Our target was the sulfurtransferase complex subunit TusB from Salinimonas: MLISISNTTLSDDRLCMLRSMQNASVVLMGDGVYLCERLNDMGVDVMVYQPDAQTRGVDTSKYRTLNAASLVNLSDNHKTWVSW

Our starting binder was this nanobody, numbered sequentially along its chain: QVQLVESGGGLVQAGGSLRLSCAASGRTFGILLMGWFRQAPGKEREFVAVVNWADGTTDYAHSVKGRFTISRDNAKNTVYLQMNSLKPEDTAVYYCAVFSQVSSGGLQDYWGQGTQVTVSS

The two are predicted to dock like this:
């Protein structure tokens, strides 16, 4: 399933779920891009929406990034988009 | 508001099986994810299994994959957890969880009261 995170507040239960899921695609966008280091340090494999990271001054050199075209492509391969 | 009622917990010998149920009631039309977490004494609550309510896809914690099976009955707003090949390390309080879409544009978490599962060696 596709999970998007657009803000910086996640409960411990949601973080545990992200760490433990095996079939989740996690996309950081909006203010969620600030979580990339924290989630990566916890072992969560994330993709970062580059335009939102760029406007916020977040360094994404260590992460997979998405542009508008690749984000659309990603969403086309999933029936549901879960906004956390 | 969503109310959750778990059932099916109990005492079982190692290698045994149990089937948990969780029924959701109230404002259930917004349910996106439904599943199970567990918490052993002195430990943080951990993810066990989830089903995506829209498409029926499932995901499992590595520690339970192949032994536990989550299933759903959409007509009854109910999920089941079939637990096979139980081990003493599966001993915990098992919580049903619902992640439901809210009008403010996100998910709200709802939790049941929990049901105790005890696996004796």
């Amino acid at each position: 399933m596709l999970i998007s995170i657009s803000n910086t507040t996640l409960s411990d239960d949601r973080l545990c779920m992200l760490r433990s899921m095996q079939n989740a695609s996690v996309v950081l966008m909006g203010d969620g891009v600030y979580l990339c280091e924290r989630l990566n340090d916890m072992g969560v494999d994330v993709m970062v929406y580059q335009p939102d990271a760029q406007t916020r001054g977040v360094d994404t050199s260590k992460y997979r990034t998405l542009n508008a075209a690749s984000l659309v492509n990603l969403s086309d391969n999933h029936k549901t988009w879960v906004s956390w | 508001q969503v109310q959750l009622v778990e059932s099916g917990g109990g005492l079982v010998q190692a290698g045994g099986s149990l089937r948990l149920s969780c029924a959701a009631s109230g404002r259930t039309f917004g349910i996106l994810l439904m599943g199970w977490f567990r918490q052993a004494p002195g430990k943080e609550r951990e993810f066990v299994a989830v089903v995506n309510w829209a498409d029926g896809t499932t995901d499992y914690a590595h520690s339970v994959k192949g032994r536990f099976t989550i299933s759903r009955d959409n007509a009854k707003n109910t999920v089941y957890l079939q637990m096979n090949s139980l081990k003493p390390e599966d001993t915990a309080v098992y919580y049903c969880a619902v992640f439901s879409q809210v009008s403010s544009g996100g998910l709200q978490d709802y939790w049941g009261q929990g049901t105790q599962v005890t696996v004796s060696s």

Every structure and binding change you will meet here was computed, and none was measured.

## Mutant 1

There was reason to expect that Leu33Trp/Asn52Gln/Asp59Ser/Leu107Trp made binding far weaker than in our first template, the starting design. Binder Leu33 had packed against target Met1 and Val82, while the other three had hydrogen-bonded to the target: Asn52 to Thr80, Asp59 to the Gln22 and Asn23 backbone, and Leu107's backbone to Arg14. No reliable pose emerged to show which change mattered.

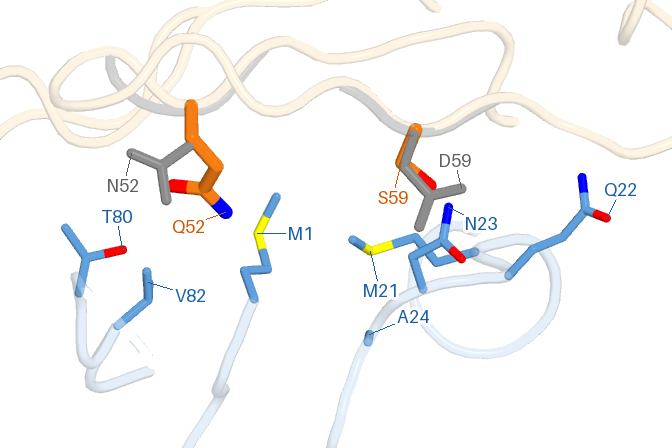
Asp59Ser/Asn52Gln, overlaid on the earlier pose near target Gln22, Asn23 and Thr80, with old side chains gray, new ones orange and target residues blue. Dashes in these pictures mark polar contacts in a single prediction; only those that persist from model to model count as bonds in the text.

## Mutant 2

Leu32Ala/Gln101Lys was compared with the template, and its predicted binding was better. Neither position touched the target steadily before or after, so the contacts offered no explanation. We carried both mutations forward as the new template.

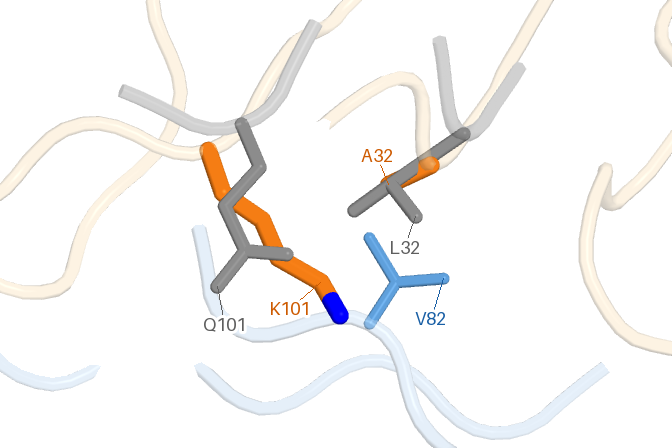
Leu32Ala/Gln101Lys with target Val82.

## Mutant 3

The computed effect of Asp59Gln/Asp109Thr on binding was a large reduction. Two binder carboxylates disappeared: one had held the target's Gln22–Asn23 loop, and the other had formed a salt bridge with target Arg14. Losing these polar anchors may explain why the complex could not be modelled confidently.

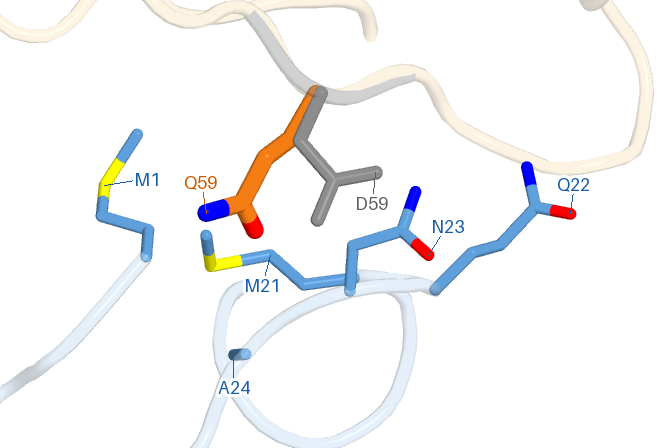
Asp59Gln, overlaid on the earlier pose near target Met21, Gln22 and Asn23.

## Mutant 4

For Ala54Ser/Asp55Leu/Asp59Leu/Leu107Asn, predicted binding went steeply downward. The pose was uncertain, but the chemistry suggested two problems. Leucine at binder position 59 had no side-chain hydrogen bonds to offer, and polar asparagine replaced a leucine that had rested on target Val82, Ser83 and Trp84.

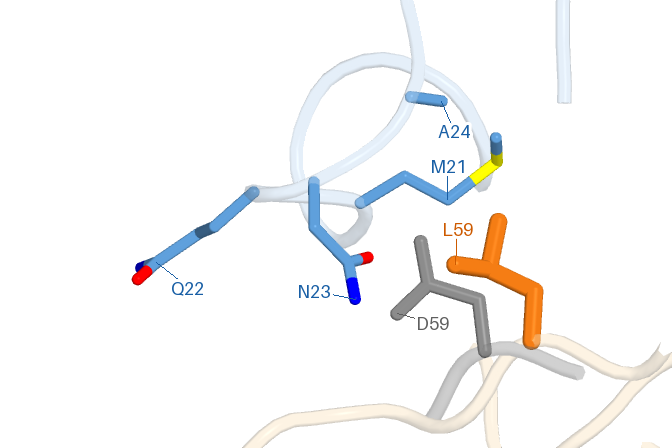
Asp59Leu with target Met21 through Ala24.

## Mutant 5

Judged against the template, Asn52Glu/Ala54Ile/Asp55Glu/Gln108Ala conferred essentially no change in predicted binding. Binder Glu52 touched target Thr80 without the old hydrogen bond, and position 54 lost its contact there. Meanwhile, the longer Glu55 reached target Lys79 and Thr80, and binder Asp109 gained a hydrogen bond to target Ser11. Gains perhaps offset losses, and we kept the template.

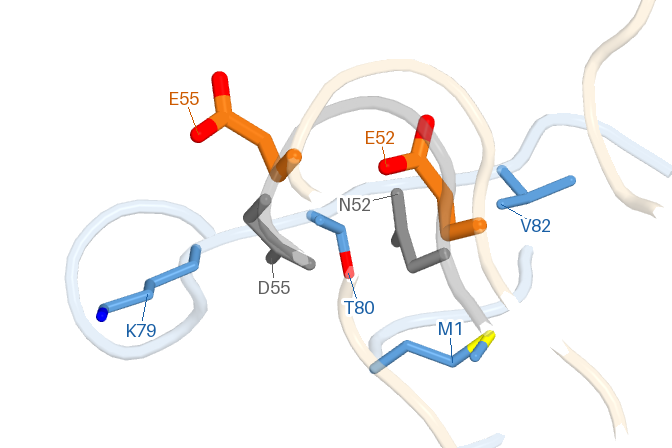
Asn52Glu/Asp55Glu with target Met1, Lys79 and Thr80.

## Mutant 6

The binder carrying Ala54Ile/Lys101Gln/Gly106Tyr/Leu107Ile underperformed the template in modelled binding. Its residue 107 moved from target Val82–Trp84 to Thr9, Leu10 and Arg14 and lost its backbone hydrogen bond. Isoleucine branches closer to the backbone than leucine, and either that or the bulky Tyr106 may have reshaped the loop. A new hydrogen bond from binder Gln101 to target Ser83 apparently fell short of compensating.

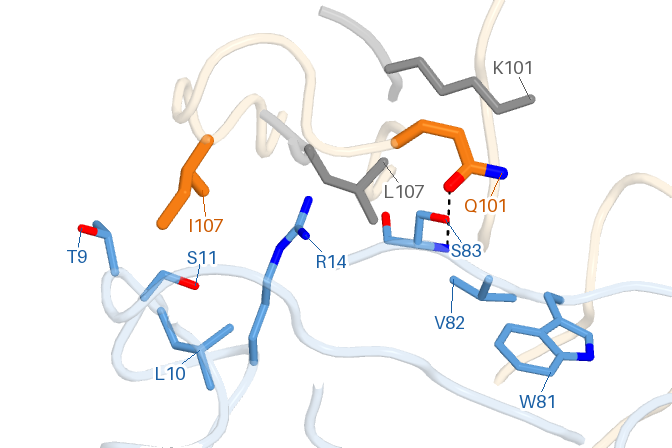
Leu107Ile/Lys101Gln near target Thr9, Leu10, Arg14 and Ser83, with the old binder overlaid.

## Mutant 7

We had reason to expect far weaker binding from Leu107Ile/Asp109Tyr. Both original residues had engaged target Arg14, and neutral tyrosine could not replace the aspartate's salt bridge. Without a dependable pose, that explanation remained an inference.

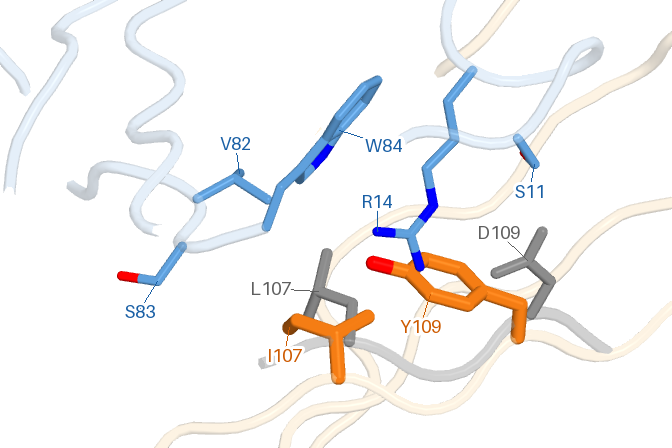
Leu107Ile/Asp109Tyr, overlaid on the earlier pose near target Arg14 and Trp84.

## Mutant 8

Asp55Phe/Gly106Lys/Leu107Ile/Asp109Tyr was set against the template, and its computed binding was worse. The nanobody docked differently, with Ile107 on target Met17, Ser20 and Met21, and Tyr109 on target Met1 and Met21. Both found new hydrogen bonds to the target's backbone, but gave up their hold on its Arg14.

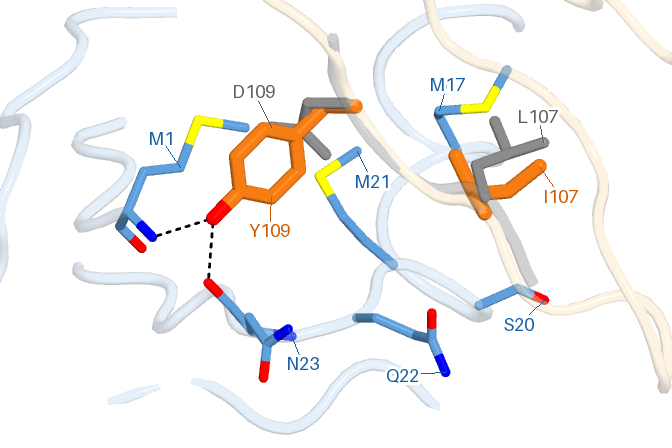
Leu107Ile/Asp109Tyr near target Met1, Met17 and Met21, with the old binder overlaid.

## Mutant 9

The predicted effect of Leu33Trp/Val50Met/Asn52Met/Gln108Val was a large loss of binding. No trustworthy pose remained. Larger side chains at binder positions 33 and 50 may have crowded target Met1 and Met17, while methionine at 52 gave up the amide suited to hydrogen-bonding target Thr80.

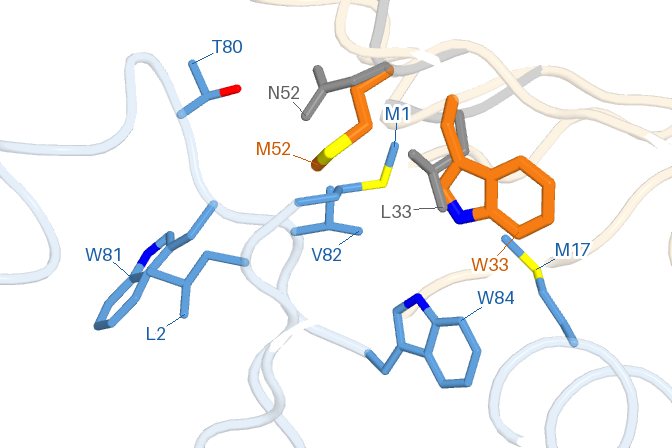
Leu33Trp/Asn52Met, overlaid on the earlier pose near target Met1, Met17 and Thr80.

## Mutant 10

With Leu33Ile/Asp59His, modelled binding fell sharply. Here we had a pose to inspect. Binder Ile33 kept leucine's partners, but His59 lost the hydrogen bonds to the target's Gln22 and Asn23 backbone, and neighbouring binder Tyr60 lost its bond too. That pointed toward position 59, where a small carboxylate probably suited the exposed backbone amides better than a ring.

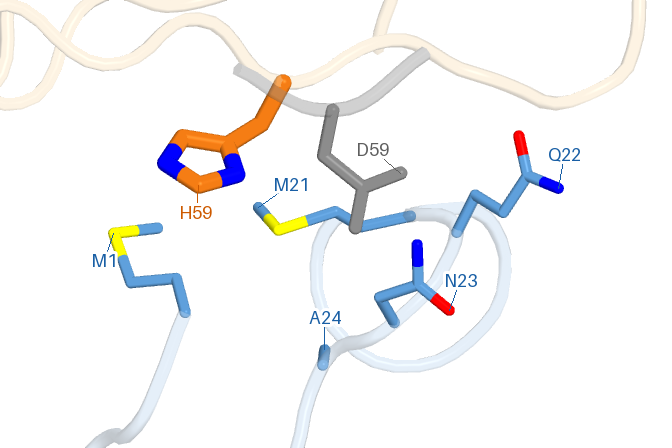
Asp59His with target Met1, Met21, Gln22 and Asn23.

## Mutant 11

Relative to the template, Asp55Leu/Asp59Gly/Leu107Phe/Gln108Asn conferred greatly diminished predicted binding. Glycine left no side chain to hold the target's Gln22–Asn23 loop, and phenylalanine may have fitted poorly against target Val82–Trp84. The binder's placement was too uncertain to check.

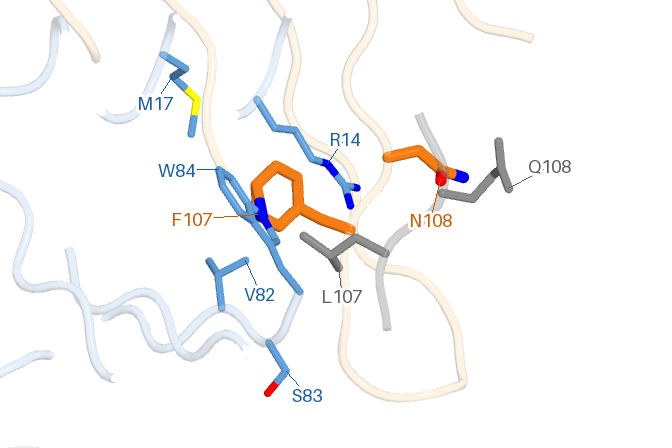
Leu107Phe/Gln108Asn with target Arg14, Val82 and Trp84.

## Mutant 12

The binder carrying Asp59Leu/Leu107Val fell far short of the template in computed binding, and had no convincing pose. Leucine resembles aspartate in shape, which hinted that position 59 needed polarity, although the shorter Val107 might also have failed to reach target Trp84.

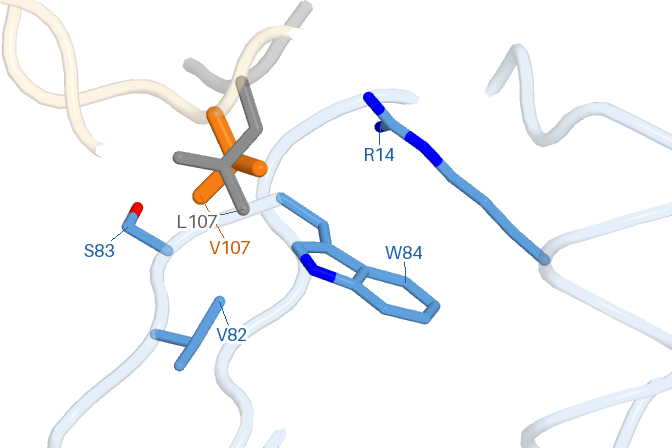
Leu107Val with target Arg14 and Val82 through Trp84.

## Mutant 13

Ala32Leu/Ser100Asn/Lys101Gln/Gln108Thr was expected to weaken binding. It undid both mutations we had adopted, so the direction agreed with mutant 2. The contacts again gave no reason, since the restored binder Leu32 actually gained packing on target Val82.

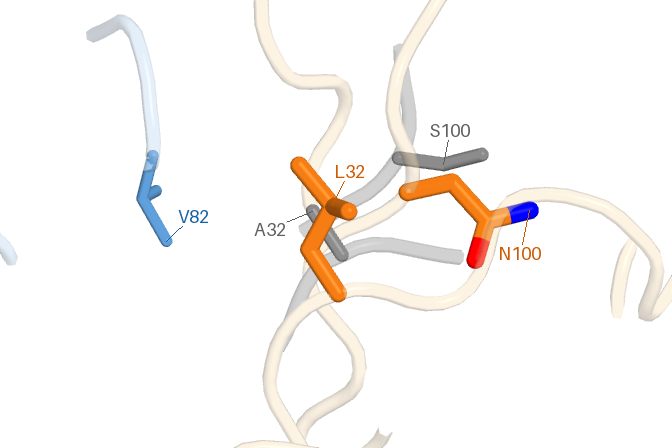
Ala32Leu/Ser100Asn with target Val82.

## Mutant 14

Phe29Glu/Asn52Tyr/Ala54Ile/Asp55Glu was weighed against the template, and its predicted binding was better. Binder Tyr52 spread across target Met1, Met21, Asn23 and Ala24, hydrogen-bonding to Ala24's backbone. Binder Ile54 and Glu55 lay against target Lys79 and Thr80, with Glu55 hydrogen-bonding to Thr80 and the target's Met1 backbone. Binder Glu29 made no lasting contact.

Mutant 5 had shared Ile54 and Glu55 without benefit, making tyrosine, with its broad ring and hydroxyl, a likely though unproven contributor. All four mutations entered the template.

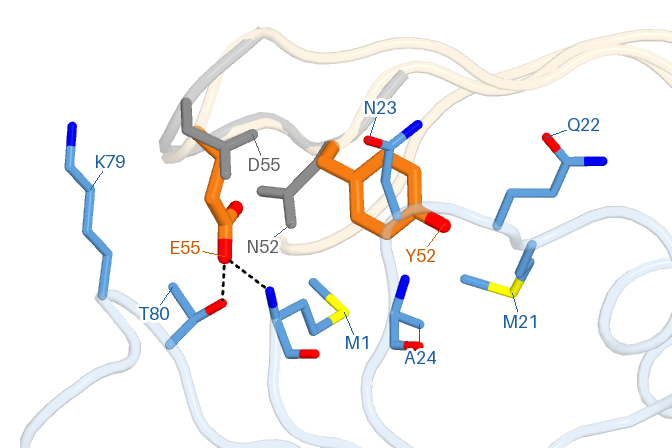
Asn52Tyr/Asp55Glu near target Met1, Met21, Ala24 and Thr80, with the old binder overlaid.

## Mutant 15

The modelled effect of Leu33Ser/Gly105Ala on binding was a steep reduction. Binder Leu33 had by now settled against target Met1 and Met21, a greasy surface that small, polar serine probably covered poorly. Binder Gly105 had only grazed target Ser83, but alanine might have restricted its loop. No reliable pose separated these possibilities.

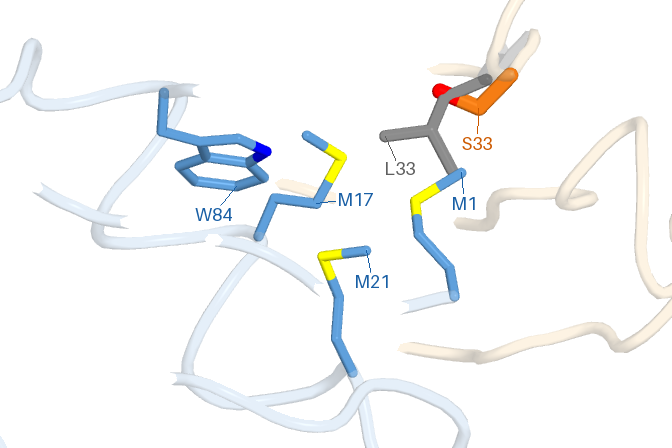
Leu33Ser, overlaid on the earlier pose near target Met1, Met17 and Met21.

## Mutant 16

For Tyr52Glu/Lys101Arg, the direction of predicted binding was downward. Binder Glu52 touched only target Thr80, giving up the ring's broad contacts. In this template, binder Lys101 had also packed on target Val82 and hydrogen-bonded to the target's Trp81 backbone, and arginine did neither. Either loss could have mattered.

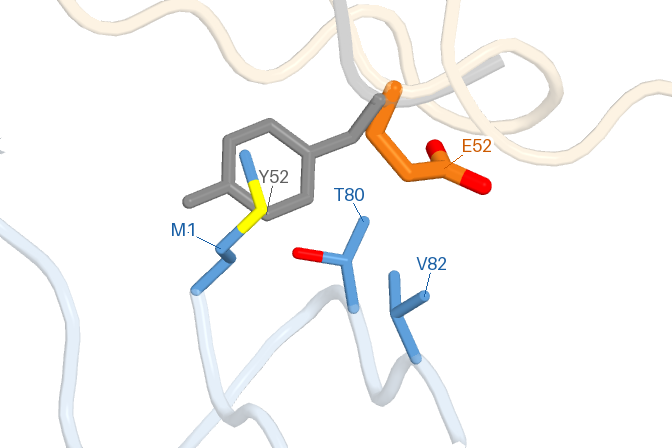
Tyr52Glu near target Met1 and Thr80, with the old binder overlaid.

## Mutant 17

Against the template, Leu33Trp/Thr57Ser/Asp59Met/Lys101Phe conferred much poorer computed binding. Binder Trp33 reached target Met1, Met17 and Met21, but Ser57 let go of target Asn23, and Met59 and Phe101 lost their predecessors' hydrogen bonds. Hydrophobic packing seemed a poor substitute for those polar links.

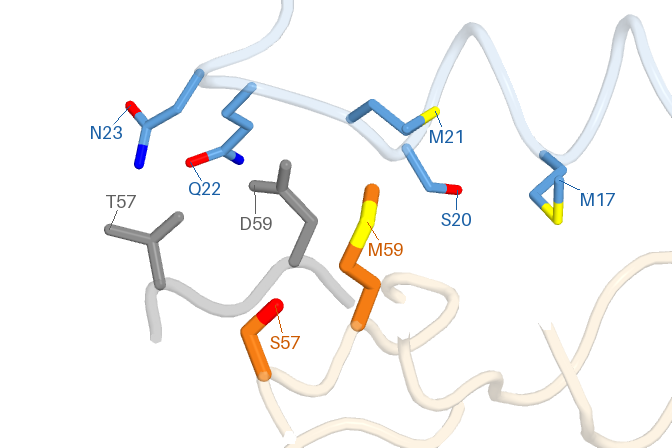
Asp59Met/Thr57Ser with target Ser20 through Asn23.

## Mutant 18

The binder carrying Glu29Leu/Tyr52Glu/Lys101Leu/Gln108Tyr greatly underperformed the template in predicted binding. Its Glu52 touched target Met1 and Thr80 but lost the bond to target Ala24, and its Leu101 had no steady partner. This echoed mutant 16, though the contacts did not clearly explain the larger drop.

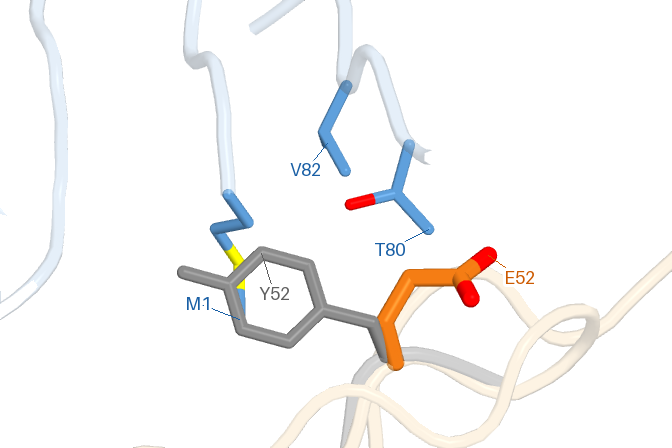
Tyr52Glu near target Met1, Thr80 and Val82, with the old binder overlaid.

## What the predictions favored

The best design was mutant 14, carrying Phe29Glu/Leu32Ala/Asn52Tyr/Ala54Ile/Asp55Glu/Gln101Lys. It had a confidently modelled interface and was predicted to bind far better than the start.

Its sequence was: QVQLVESGGGLVQAGGSLRLSCAASGRTEGIALMGWFRQAPGKEREFVAVVYWIEGTTDYAHSVKGRFTISRDNAKNTVYLQMNSLKPEDTAVYYCAVFSKVSSGGLQDYWGQGTQVTVSS

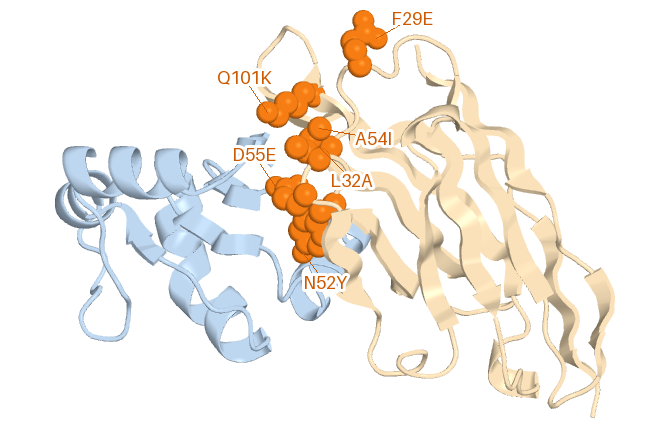
The final complex, with the target pale blue, the binder pale orange and side chains changed from the start as orange spheres.

So what did TusB want? Mutations always came in groups, so these preferences were inferred. For the target's Met1, Met17 and Met21, the predictions favored a hydrophobic binder face of Leu33, Phe37, Phe47, Val50 and Phe99, with Tyr52 supplying both a ring and a hydrogen bond. Nearby, binder Ile54 and Glu55 covered target Lys79 and Thr80, and binder Lys101 reached the target's Trp81 backbone.

They also favored specific anchors on the binder: a short carboxylate, Asp59, for the target's Gln22–Asn23 loop, Leu107 for target Val82–Trp84, and the complementary charges of Asp109 and the untested Arg45 for target Arg14 and Asp13.

Every mutant that replaced binder Leu33, Asp59, Leu107 or Asp109 lost predicted binding, even with similar side chains. The predictions thus favored leaving those four alone, avoiding glutamate in place of Tyr52, and not trading hydrogen bonds or salt bridges for hydrophobic bulk.